# Recognizing a polar helix and loop surface on a YlxR domain-containing protein

How can an antibody grip a surface rich in amides and charges, groups that water already solvates well? This site on a YlxR domain-containing protein posed that problem, with a polar loop running between a basic helical segment and an acidic one. All structures described here were generated by modelling, and the effects on binding were predicted from them rather than measured.

Target sequence: MRRCIGCMESKPKQDLIRIAFYEGELSVDPGGKAKGRGVYLCRSRECAALAKKKNALQRNFKQNFSGETIERIFEELLNAEQ

Starting antibody Fv: VH: EVQLQQSGPELVQPGASVKISCKTSGYSDRRPYFHWVKQSHGKSLEWIGGIDPARSSTSYKQSFKDKATLTVDKSSSTAYMELNSLTSEDSAVYYCATFPLEYWGQGTLVTVSA VL: DILLTQSPAILSVSPGERVSFSCRASQSVRGYLHWFQQRINGSPRLLIEYATILESGIPSRFSGSGSGTDFTLTINSVESEDIADYYCQQSYSVPYTFGSGTKLEIK

Predicted complex (target, then binder):
């Protein structure tokens, strides 16, 4: 069980998609195998939008990611759903 | 309480180098990305670059790539900026800051005199 | 590089007045715009992050608004301790950039 950083509900890991932070780089990690610390999101456009709006990546990783990086990660996450 | 303590002021001659330190204290669970910022007298703030302490990976504004070198000592939670080949245009106050630019050092005055 | 233009360069107001600071970006920074206060001989102090989010410990008389290219910092009732320079800063695109600043004076 992991908590979604969008809706803050706990769910089985298979219902979530991982975003990893390793050596200064964010990555979308659907397989759960990327190195580094991870956070989890529901596989839904609603939870992704909520996490972006409240700056969940920046807050959870305590990093000042560029806006371009944040927008790219969420675009990749939403495209991976399709 | 998080604090960033910078090394003291530097008076140097043209052509010299200077190394400014920035030590963090307060919350040991923070592993912040360090930013460095220049403020010339009476002028706005200018981002120099930053360093990720986990990899010592760096990002620089292009105009500072050959001027500044950023490093970090993970064991002492200290970031460093070295400025080389100093000229009068490098005279400024230099700040370090950490995530999310919420915590700033007190500034280090660098004066380059002929 | 994204240019941030702040206007006016100087604001002079009486205590208790409402004041607004303008920051205009040369291209969209979405919501990745932040506001800082710098008192004389002090370090910059973060007031507002991501255009609208008030930092912990900052008085509620400060607020931020805007998105894209036009942003506003507002003090709804100016106090003497607010005498400072105010800067906007964008974090949308590297290199990060600051505006030229607006100086607040209290009559």
């Amino acid at each position: 069980m992991r908590r979604c950083i969008g809706c803050m509900e706990s769910k089985p890991k298979q219902d979530l998609i991982r975003i990893a932070f390793y050596e200064g780089e964010l990555s979308v990690d659907p397989g759960g195998k990327a190195k580094g610390r991870g956070v989890y999101l529901c596989r839904s456009r609603e939870c992704a939008a909520l996490a972006k709006k409240k700056n969940a990546l920046q807050r959870n990783f305590k990093q000042n990611f560029s806006g371009e990086t944040i927008e790219r990660i969420f675009e990749e996450l939403l495209n991976a759903e399709q | 309480e998080v604090q960033l303590q910078q090394s003291g002021p530097e008076l140097v001659q043209p052509g010299a180098s200077v190394k400014i330190s920035c030590k963090t204290s307060g919350y040991s669970d923070r592993r912040p990305y360090f930013h460095w910022v220049k403020q010339s007298h009476g002028k706005s703030l200018e981002w120099i670059g930053g360093i990720d302490p986990a990899r010592s990976s760096t990002s620089y504004k292009q105009s500072f790539k050959d001027k500044a070198t950023l490093t970090v000592d993970k064991s002492s939670s200290t970031a460093y900026m070295e400025l080389n080949s100093l000229t009068s245009e490098d005279s400024a106050v230099y700040y370090c800051a950490t995530f999310p630019l919420e915590y700033w050092g007190q500034g280090t005055l660098v004066t380059v005199s002929a | 590089d994204i240019l941030l233009t702040q206007s006016p360069a100087i604001l002079s107001v009486s205590p208790g007045e409402r004041v607004s600071f303008s920051c205009r970006a040369s291209q969209s920074v979405r919501g990745y715009l932040h506001w800082f206060q710098q008192r004389i001989n002090g370090s910059p102090r973060l007031l507002i992050e991501y255009a609208t989010i008030l930092e912990s410990g900052i008085p509620s008389r400060f607020s931020g608004s805007g998105s894209g290219t036009d942003f506003t910092l507002t003090i709804n009732s100016v106090e003497s301790e607010d005498i400072a320079d105010y800067y906007c800063q964008q974090s949308y695109s590297v290199p990060y950039t600051f505006g030229s600043g607006t100086k607040l004076e209290i009559k």

Numbering is sequential along each chain. Binder residues are marked VH or VL, and all others belong to the target.

In the starting model, VL Ser91 and VL Tyr92 formed main-chain hydrogen bonds at target Gly67 and Glu68, while VL Tyr32 and VL Arg30 engaged Glu71. VH Phe99 lay against Gln58 and the loop from Lys62 to Asn64. Each trial modified the best design so far, the incumbent, and was compared with it.

## The aromatic contacts

Trial 1 combined VL Tyr32Val, VL Ser91Pro and VL Tyr92Ser, and ranked far worse. The variant could not be placed reliably, so its contacts were unknown. Valine cannot reproduce the hydrogen bond from VL Tyr32 to target Glu71, and proline may have distorted the backbone that met Gly67.

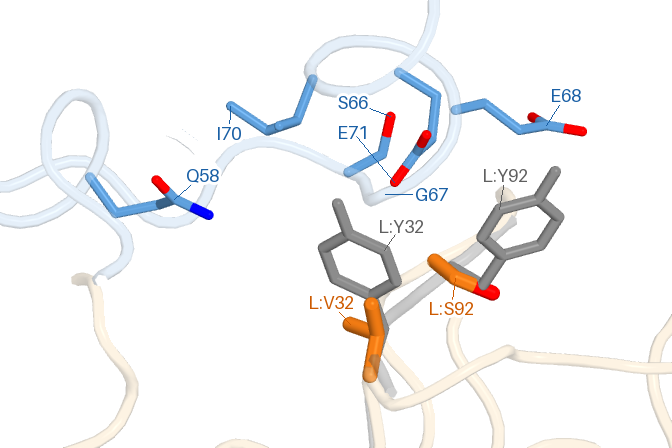
VL Tyr32Val and VL Tyr92Ser are overlaid on the earlier pose near Gly67, Glu68 and Glu71, with old side chains gray, new ones orange and target residues blue. The close-ups each come from a single predicted structure, whose polar contacts are dashed; the text follows the consensus of the predictions, so the two can differ.

With VH Phe99Ile, VL Tyr50Glu and VL Tyr92His in trial 2, predicted affinity fell sharply. The original rings had covered target residues from Asn55 to Glu68. No dependable pose emerged, leaving lost aromatic packing a plausible but unconfirmed cause.

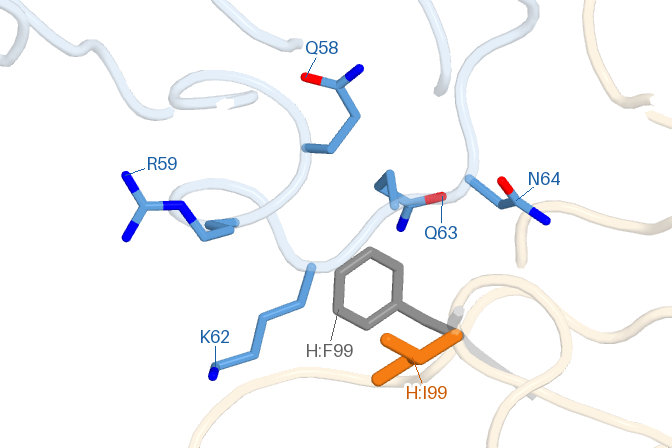
VH Phe99Ile is overlaid on the earlier pose beside target Gln58, Lys62, Gln63 and Asn64.

Trial 3 introduced VH Phe99Leu, VH Pro100Asn and VL Tyr32Leu, giving a much poorer predicted binder. Its placement was also uncertain. Leucine preserves hydrophobicity, but perhaps could not substitute for the flat rings that had rested against target Gln63 and Gly67.

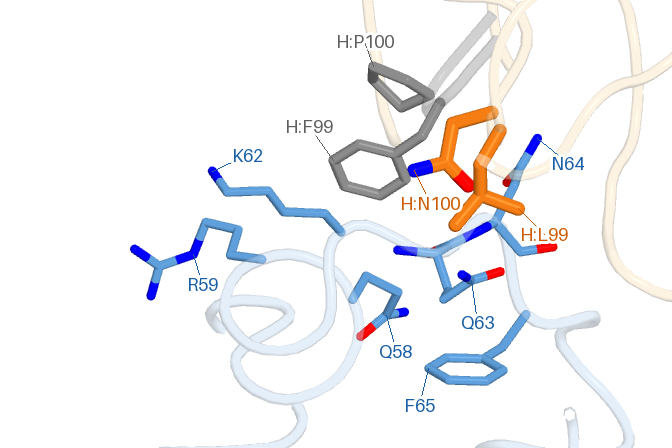
VH Phe99Leu and VH Pro100Asn are superposed on the earlier pose near target Gln58, Gln63 and Asn64.

## CDR-H2 and CDR-L3

In trial 4, VH Arg55His with VL Ser91Leu ranked worse. Where arginine had only grazed the target, histidine packed against Phe21 and Glu23 and hydrogen-bonded to the Glu23 backbone. VL Leu91 kept the main-chain bond to Gly67, so the contacts did not explain the decline.

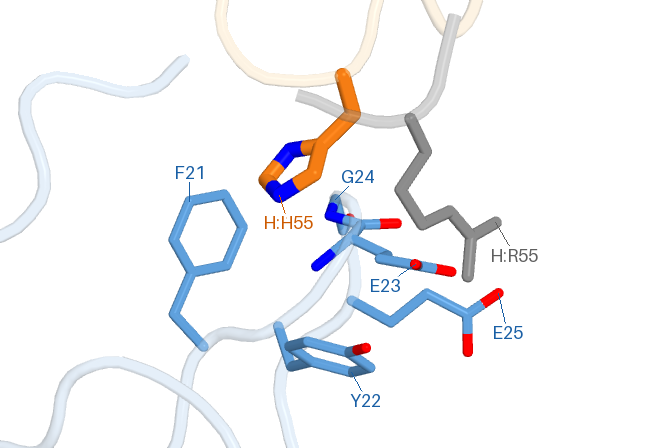
VH Arg55His is shown with target Phe21, Glu23 and Gly24.

Trial 5 made the replacements VH Tyr33Leu, VH Asp52Asn and VL Ser93Tyr, and predicted affinity fell steeply. VH Asp52 had hydrogen-bonded to the target Gly24 backbone, and VL Ser93 to Glu68. A bulky tyrosine may have fitted the serine's place badly, but without a trustworthy pose the cause stayed open.

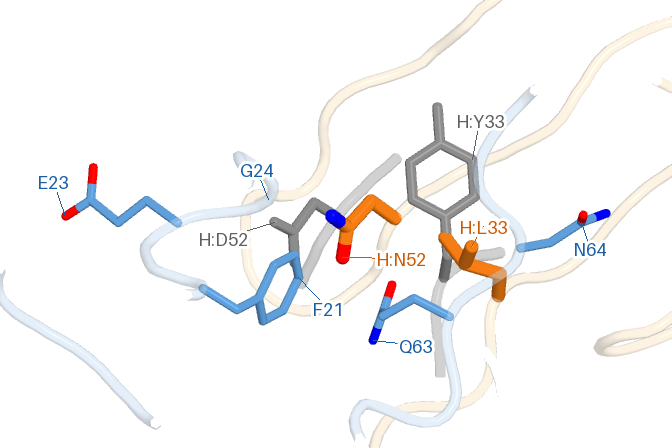
VH Asp52Asn and VH Tyr33Leu appear near target Gly24, Gln63 and Asn64.

VL Tyr92His and VL Ser93Asn, paired in trial 6, produced a poorer predicted binder. Histidine preserved the main-chain bonds but no longer packed against target Glu68, and asparagine lost the serine's hydrogen bond to that residue. A looser hold on Glu68 was the likely cost.

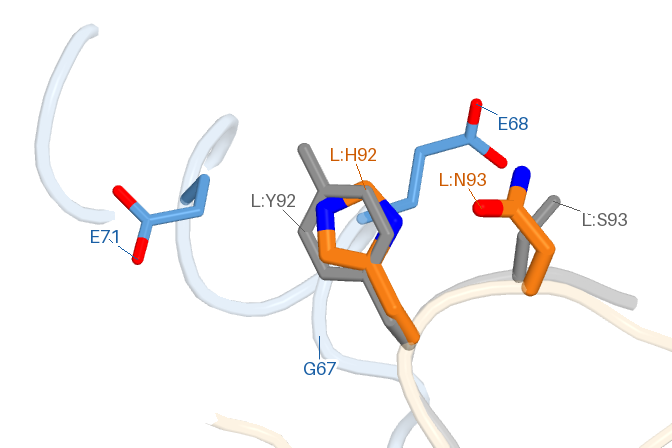
VL Tyr92His and VL Ser93Asn are drawn with target Gly67, Glu68 and Glu71.

Trial 7, VH Tyr33His with VH Asp52Phe, left the ranking about level. Phenylalanine exchanged the hydrogen bond to target Gly24 for packing against Phe21, Gly24 and Gln63, perhaps an even trade, while histidine remained marginal. The starting design stayed the incumbent.

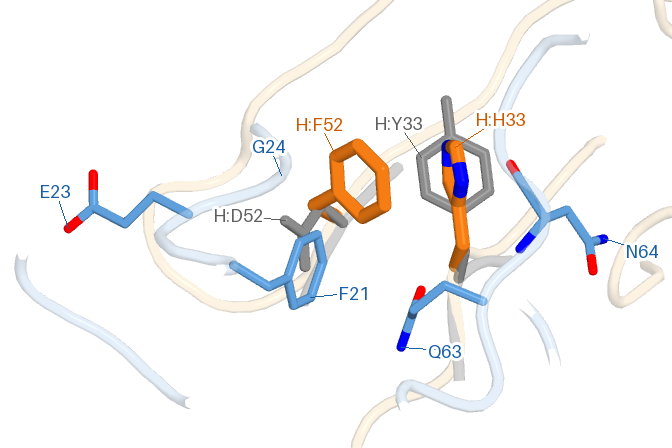
VH Asp52Phe and VH Tyr33His are shown beside target Phe21, Gly24, Gln63 and Asn64.

## Facing the acidic helix

Trial 8 brought together VH Leu101Val, VL Tyr32Asn and VL Tyr92Leu, and ranked far worse. The tyrosines had together covered target Gly67, Glu68, Ile70 and Glu71, whereas VH Leu101 had merely brushed Asn64. Their removal seemed the likelier cause, although no pose was secure enough to show it.

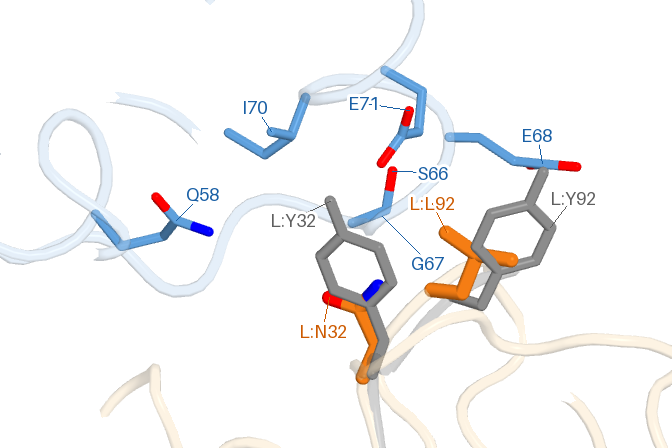
VL Tyr32Asn and VL Tyr92Leu are overlaid on the earlier pose at target Gly67, Glu68, Ile70 and Glu71.

After VL Ile53Val, VL Tyr92Arg and VL Val94Ile in trial 9, predicted affinity fell greatly. Arginine might seem a natural partner for target Glu68, but the model settled on no convincing arrangement. Since the other replaced residues had been peripheral, suspicion fell on the lost tyrosine packing.

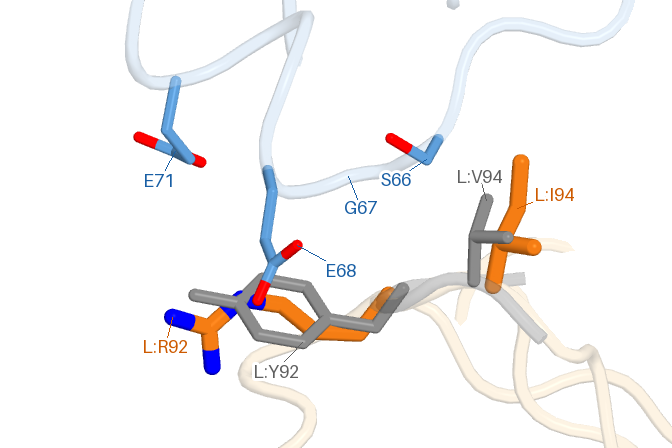
VL Tyr92Arg and VL Val94Ile appear with target Ser66, Gly67, Glu68 and Glu71.

Trial 10 paired VH Pro100Gln with VL Arg30Lys and ranked better. Lysine kept the salt bridge to target Glu71 without arginine's close approach to the positive Lys52. Glutamine added a hydrogen bond to the Gln63 backbone, although VH Phe99 lost packing against Gln58, Gln63 and Asn64. Reduced repulsion or the new bond could have accounted for the gain, and both replacements entered the incumbent.

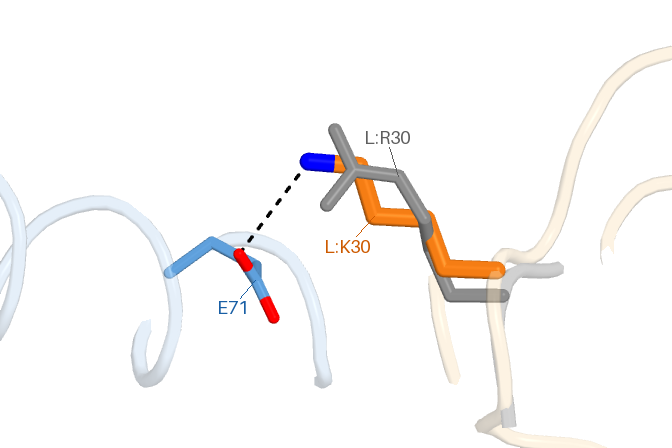
VL Arg30Lys is shown with target Glu71.

In trial 11, VH His35Asn and VL Ser93Glu made a poorer predicted binder. Asparagine hydrogen-bonded to target Asn64, against which histidine had packed. Glutamate, however, set a negative charge beside Glu68, and that repulsion probably outweighed contacts gained elsewhere.

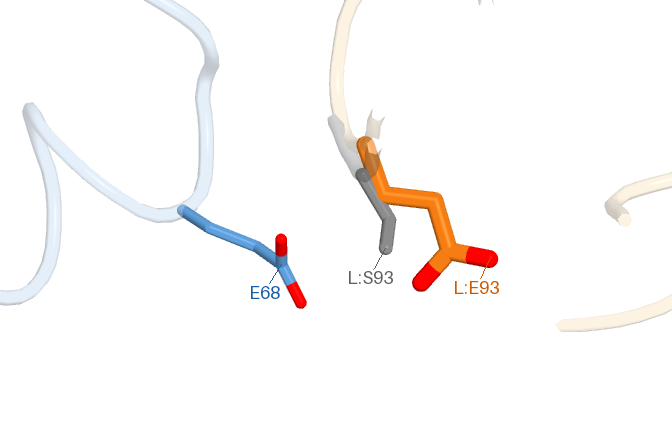
VL Ser93Glu is drawn beside target Glu68.

## The VH loops and the target's central loop

Trial 12 introduced VH Ser28Thr, VH Pro32Tyr and VH Pro53Thr, and predicted affinity rose. None of the old residues had made steady contact, and of the new ones only tyrosine did, lying against target Lys62. The pose shifted: VH Asp52 engaged Gln63 and VH Phe99 regained Gln58 while leaving Lys62, and some packing at Asn64 and Ile70 was lost. Removing the prolines may also have let the loops resettle. This variant became the incumbent.

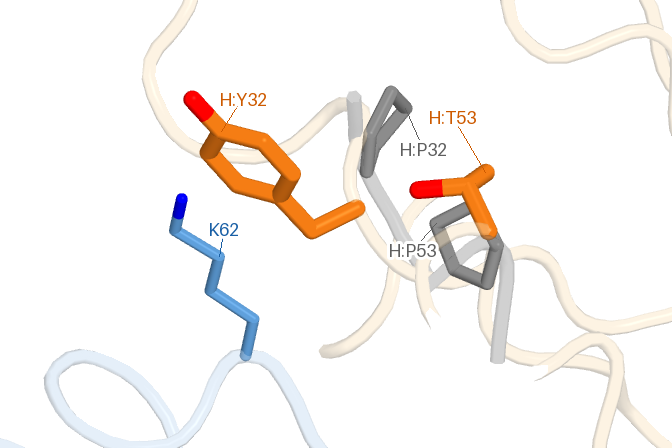
VH Pro32Tyr and VH Pro53Thr are shown with target Lys62, the old binder overlaid on the new pose.

VH Arg55Tyr and VH Gln100Glu, in trial 13, ranked far worse. Glutamine had by then been hydrogen-bonding to target Asn55. Glutamate instead formed a salt bridge with Arg59 in a different pose, where the new tyrosine found no steady partner. The ion pair apparently could not compensate for the rearrangement.

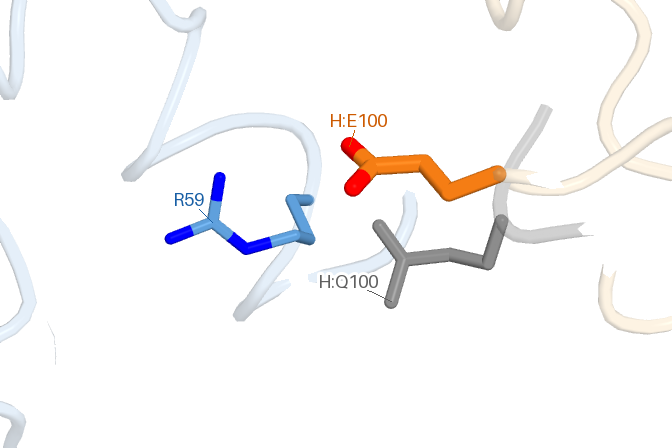
VH Gln100Glu appears with target Arg59, the old binder superposed on the new pose.

Trial 14 combined VH His35Thr, VH Arg55Met and VL Ser91Leu, yielding a far poorer predicted binder. The antibody sat differently, with VL residue 91 bonding through its backbone to target Lys54 instead of Gly67. Threonine made no steady contact, and methionine only skimmed Asn55. Because the same leucine had kept the Gly67 bond in trial 4, it did not necessarily force the move.

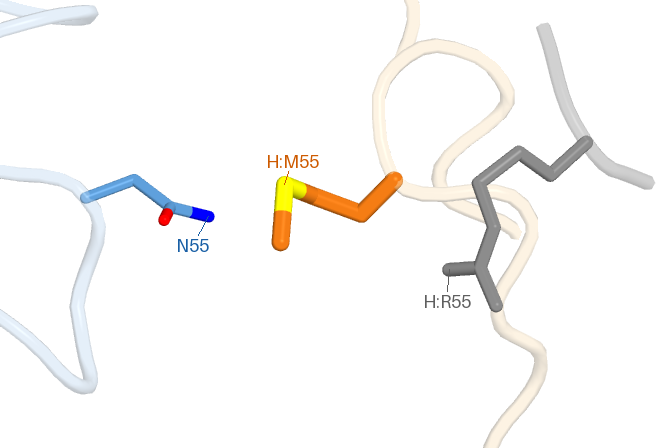
VH Arg55Met is drawn near target Asn55, with the old binder laid over the new pose.

With VH Tyr33Ile, VH Phe99Ile and VL Tyr92Leu in trial 15, predicted affinity fell. In another altered pose, neither isoleucine replaced the ring contacts with target Asn64, Asn55 and Gln58, and VL Leu92 met Leu50 and Lys54 rather than Gly67 and Glu68. The rings may therefore have helped to fix the orientation.

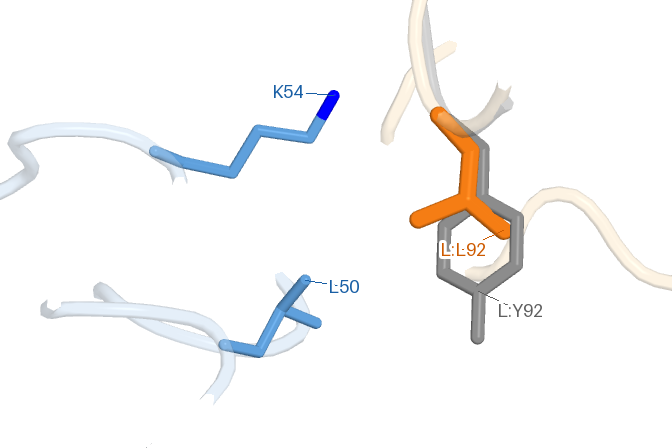
VL Tyr92Leu is shown with target Leu50 and Lys54, the old binder overlaid on the new pose.

Trial 16, comprising VH Tyr33Trp, VH Asp52Asn and VL Lys30Ser, ranked worse. As the pose shifted, the new VH residues bonded to the target backbone at Gly24 and Glu23, giving up Asn64 and Gln63. Glu71 lost both its salt bridge and its hydrogen bond from VL Tyr32, which probably contributed.

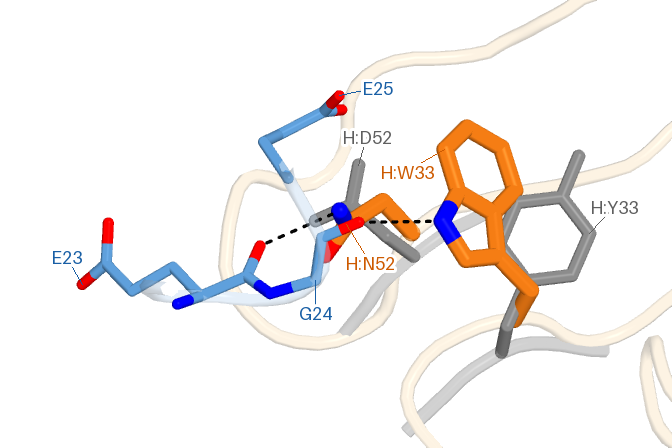
VH Asp52Asn and VH Tyr33Trp appear near target Glu23, Gly24 and Glu25, the old binder superposed on the new pose.

## Around CDR-H1 and CDR-H2

In trial 17, VH Arg30Gly, VH Ser56Gly and VH Phe99Pro sent predicted affinity far lower. An unfavorable charge near target Arg59 disappeared, but proline touched Gln63 in place of the ring's contacts with Asn55 and Gln58, and VH Tyr32 left Lys62. Lost packing and the flexibility of glycine may both have mattered.

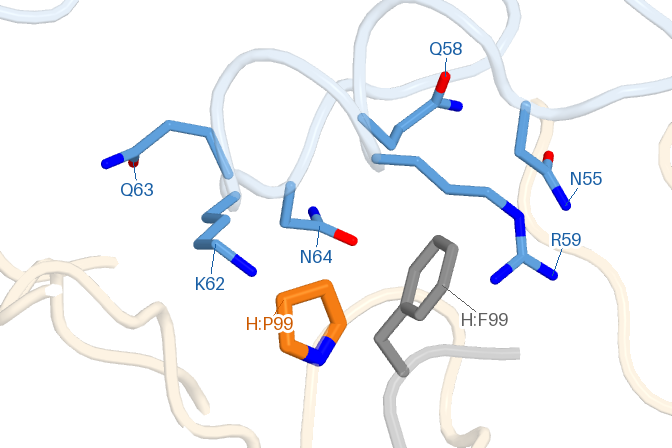
VH Phe99Pro is drawn among target Asn55, Gln58, Lys62 and Gln63.

Trial 18 joined VH Arg31Asp, VH Ser57Arg and the framework replacement VL Glu49Tyr, and ranked better. None of these positions had been in steady contact. Arginine now rested against target Gly24 and tyrosine lightly touched Lys53, while VL Tyr50 traded a hydrogen bond to Asn55 for packing against Lys53. VH Asp31 stayed out of contact, though its charge may have suited the basic target. All three were kept, their separate effects unresolved.

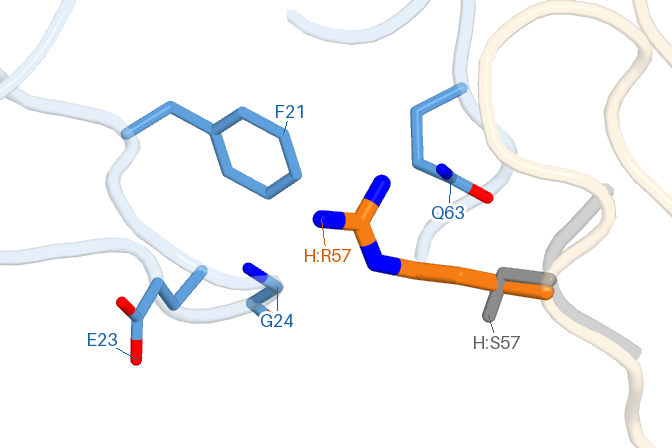
VH Ser57Arg is shown with target Phe21, Glu23, Gly24 and Gln63.

## The assembled interface

The design from trial 18 was the best overall, ranking far better than the start with a confidently modelled interface. It carried the replacements from trials 10, 12 and 18.

Final sequence: VH: EVQLQQSGPELVQPGASVKISCKTSGYTDRDYYFHWVKQSHGKSLEWIGGIDTARSRTSYKQSFKDKATLTVDKSSSTAYMELNSLTSEDSAVYYCATFQLEYWGQGTLVTVSA VL: DILLTQSPAILSVSPGERVSFSCRASQSVKGYLHWFQQRINGSPRLLIYYATILESGIPSRFSGSGSGTDFTLTINSVESEDIADYYCQQSYSVPYTFGSGTKLEIK

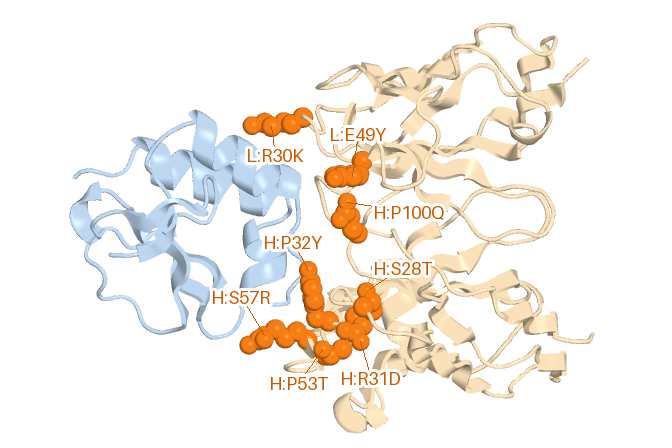
The final complex is shown with the target pale blue, the binder pale orange and side chains that differ from the start as orange spheres.

At the acidic helix, the predictions favored tyrosines at VL 32 and 92, lysine at VL 30 for target Glu71, and an intact backbone pairing of VL 91 and 92 with Gly67 and Glu68. Small, neutral serine was preferred at VL 93.

Across the central loop and basic segment, they favored aromatic rings: VH Tyr32 against Gln58 and Lys62, VH Tyr33 against Asn64, VH Phe99 against Asn55 and Gln58, and VL Tyr50 against Lys53. Such rings can cover flat amides and the hydrocarbon stems of lysines. Polar partners completed the modelled fit, with VH Gln100 at Asn55, VH Asp52 at Gln63, VL Tyr96 at Asn64 and VH Asp29 at Arg59.

The predictions disfavored a negative charge beside Glu68 and every combination that replaced VL Tyr32, VL Tyr92 or VH Phe99. Since replacements always came in groups, these preferences remained inferences. The favored designs kept those rings and the Glu71 salt bridge while adding contacts from positions that had contributed little.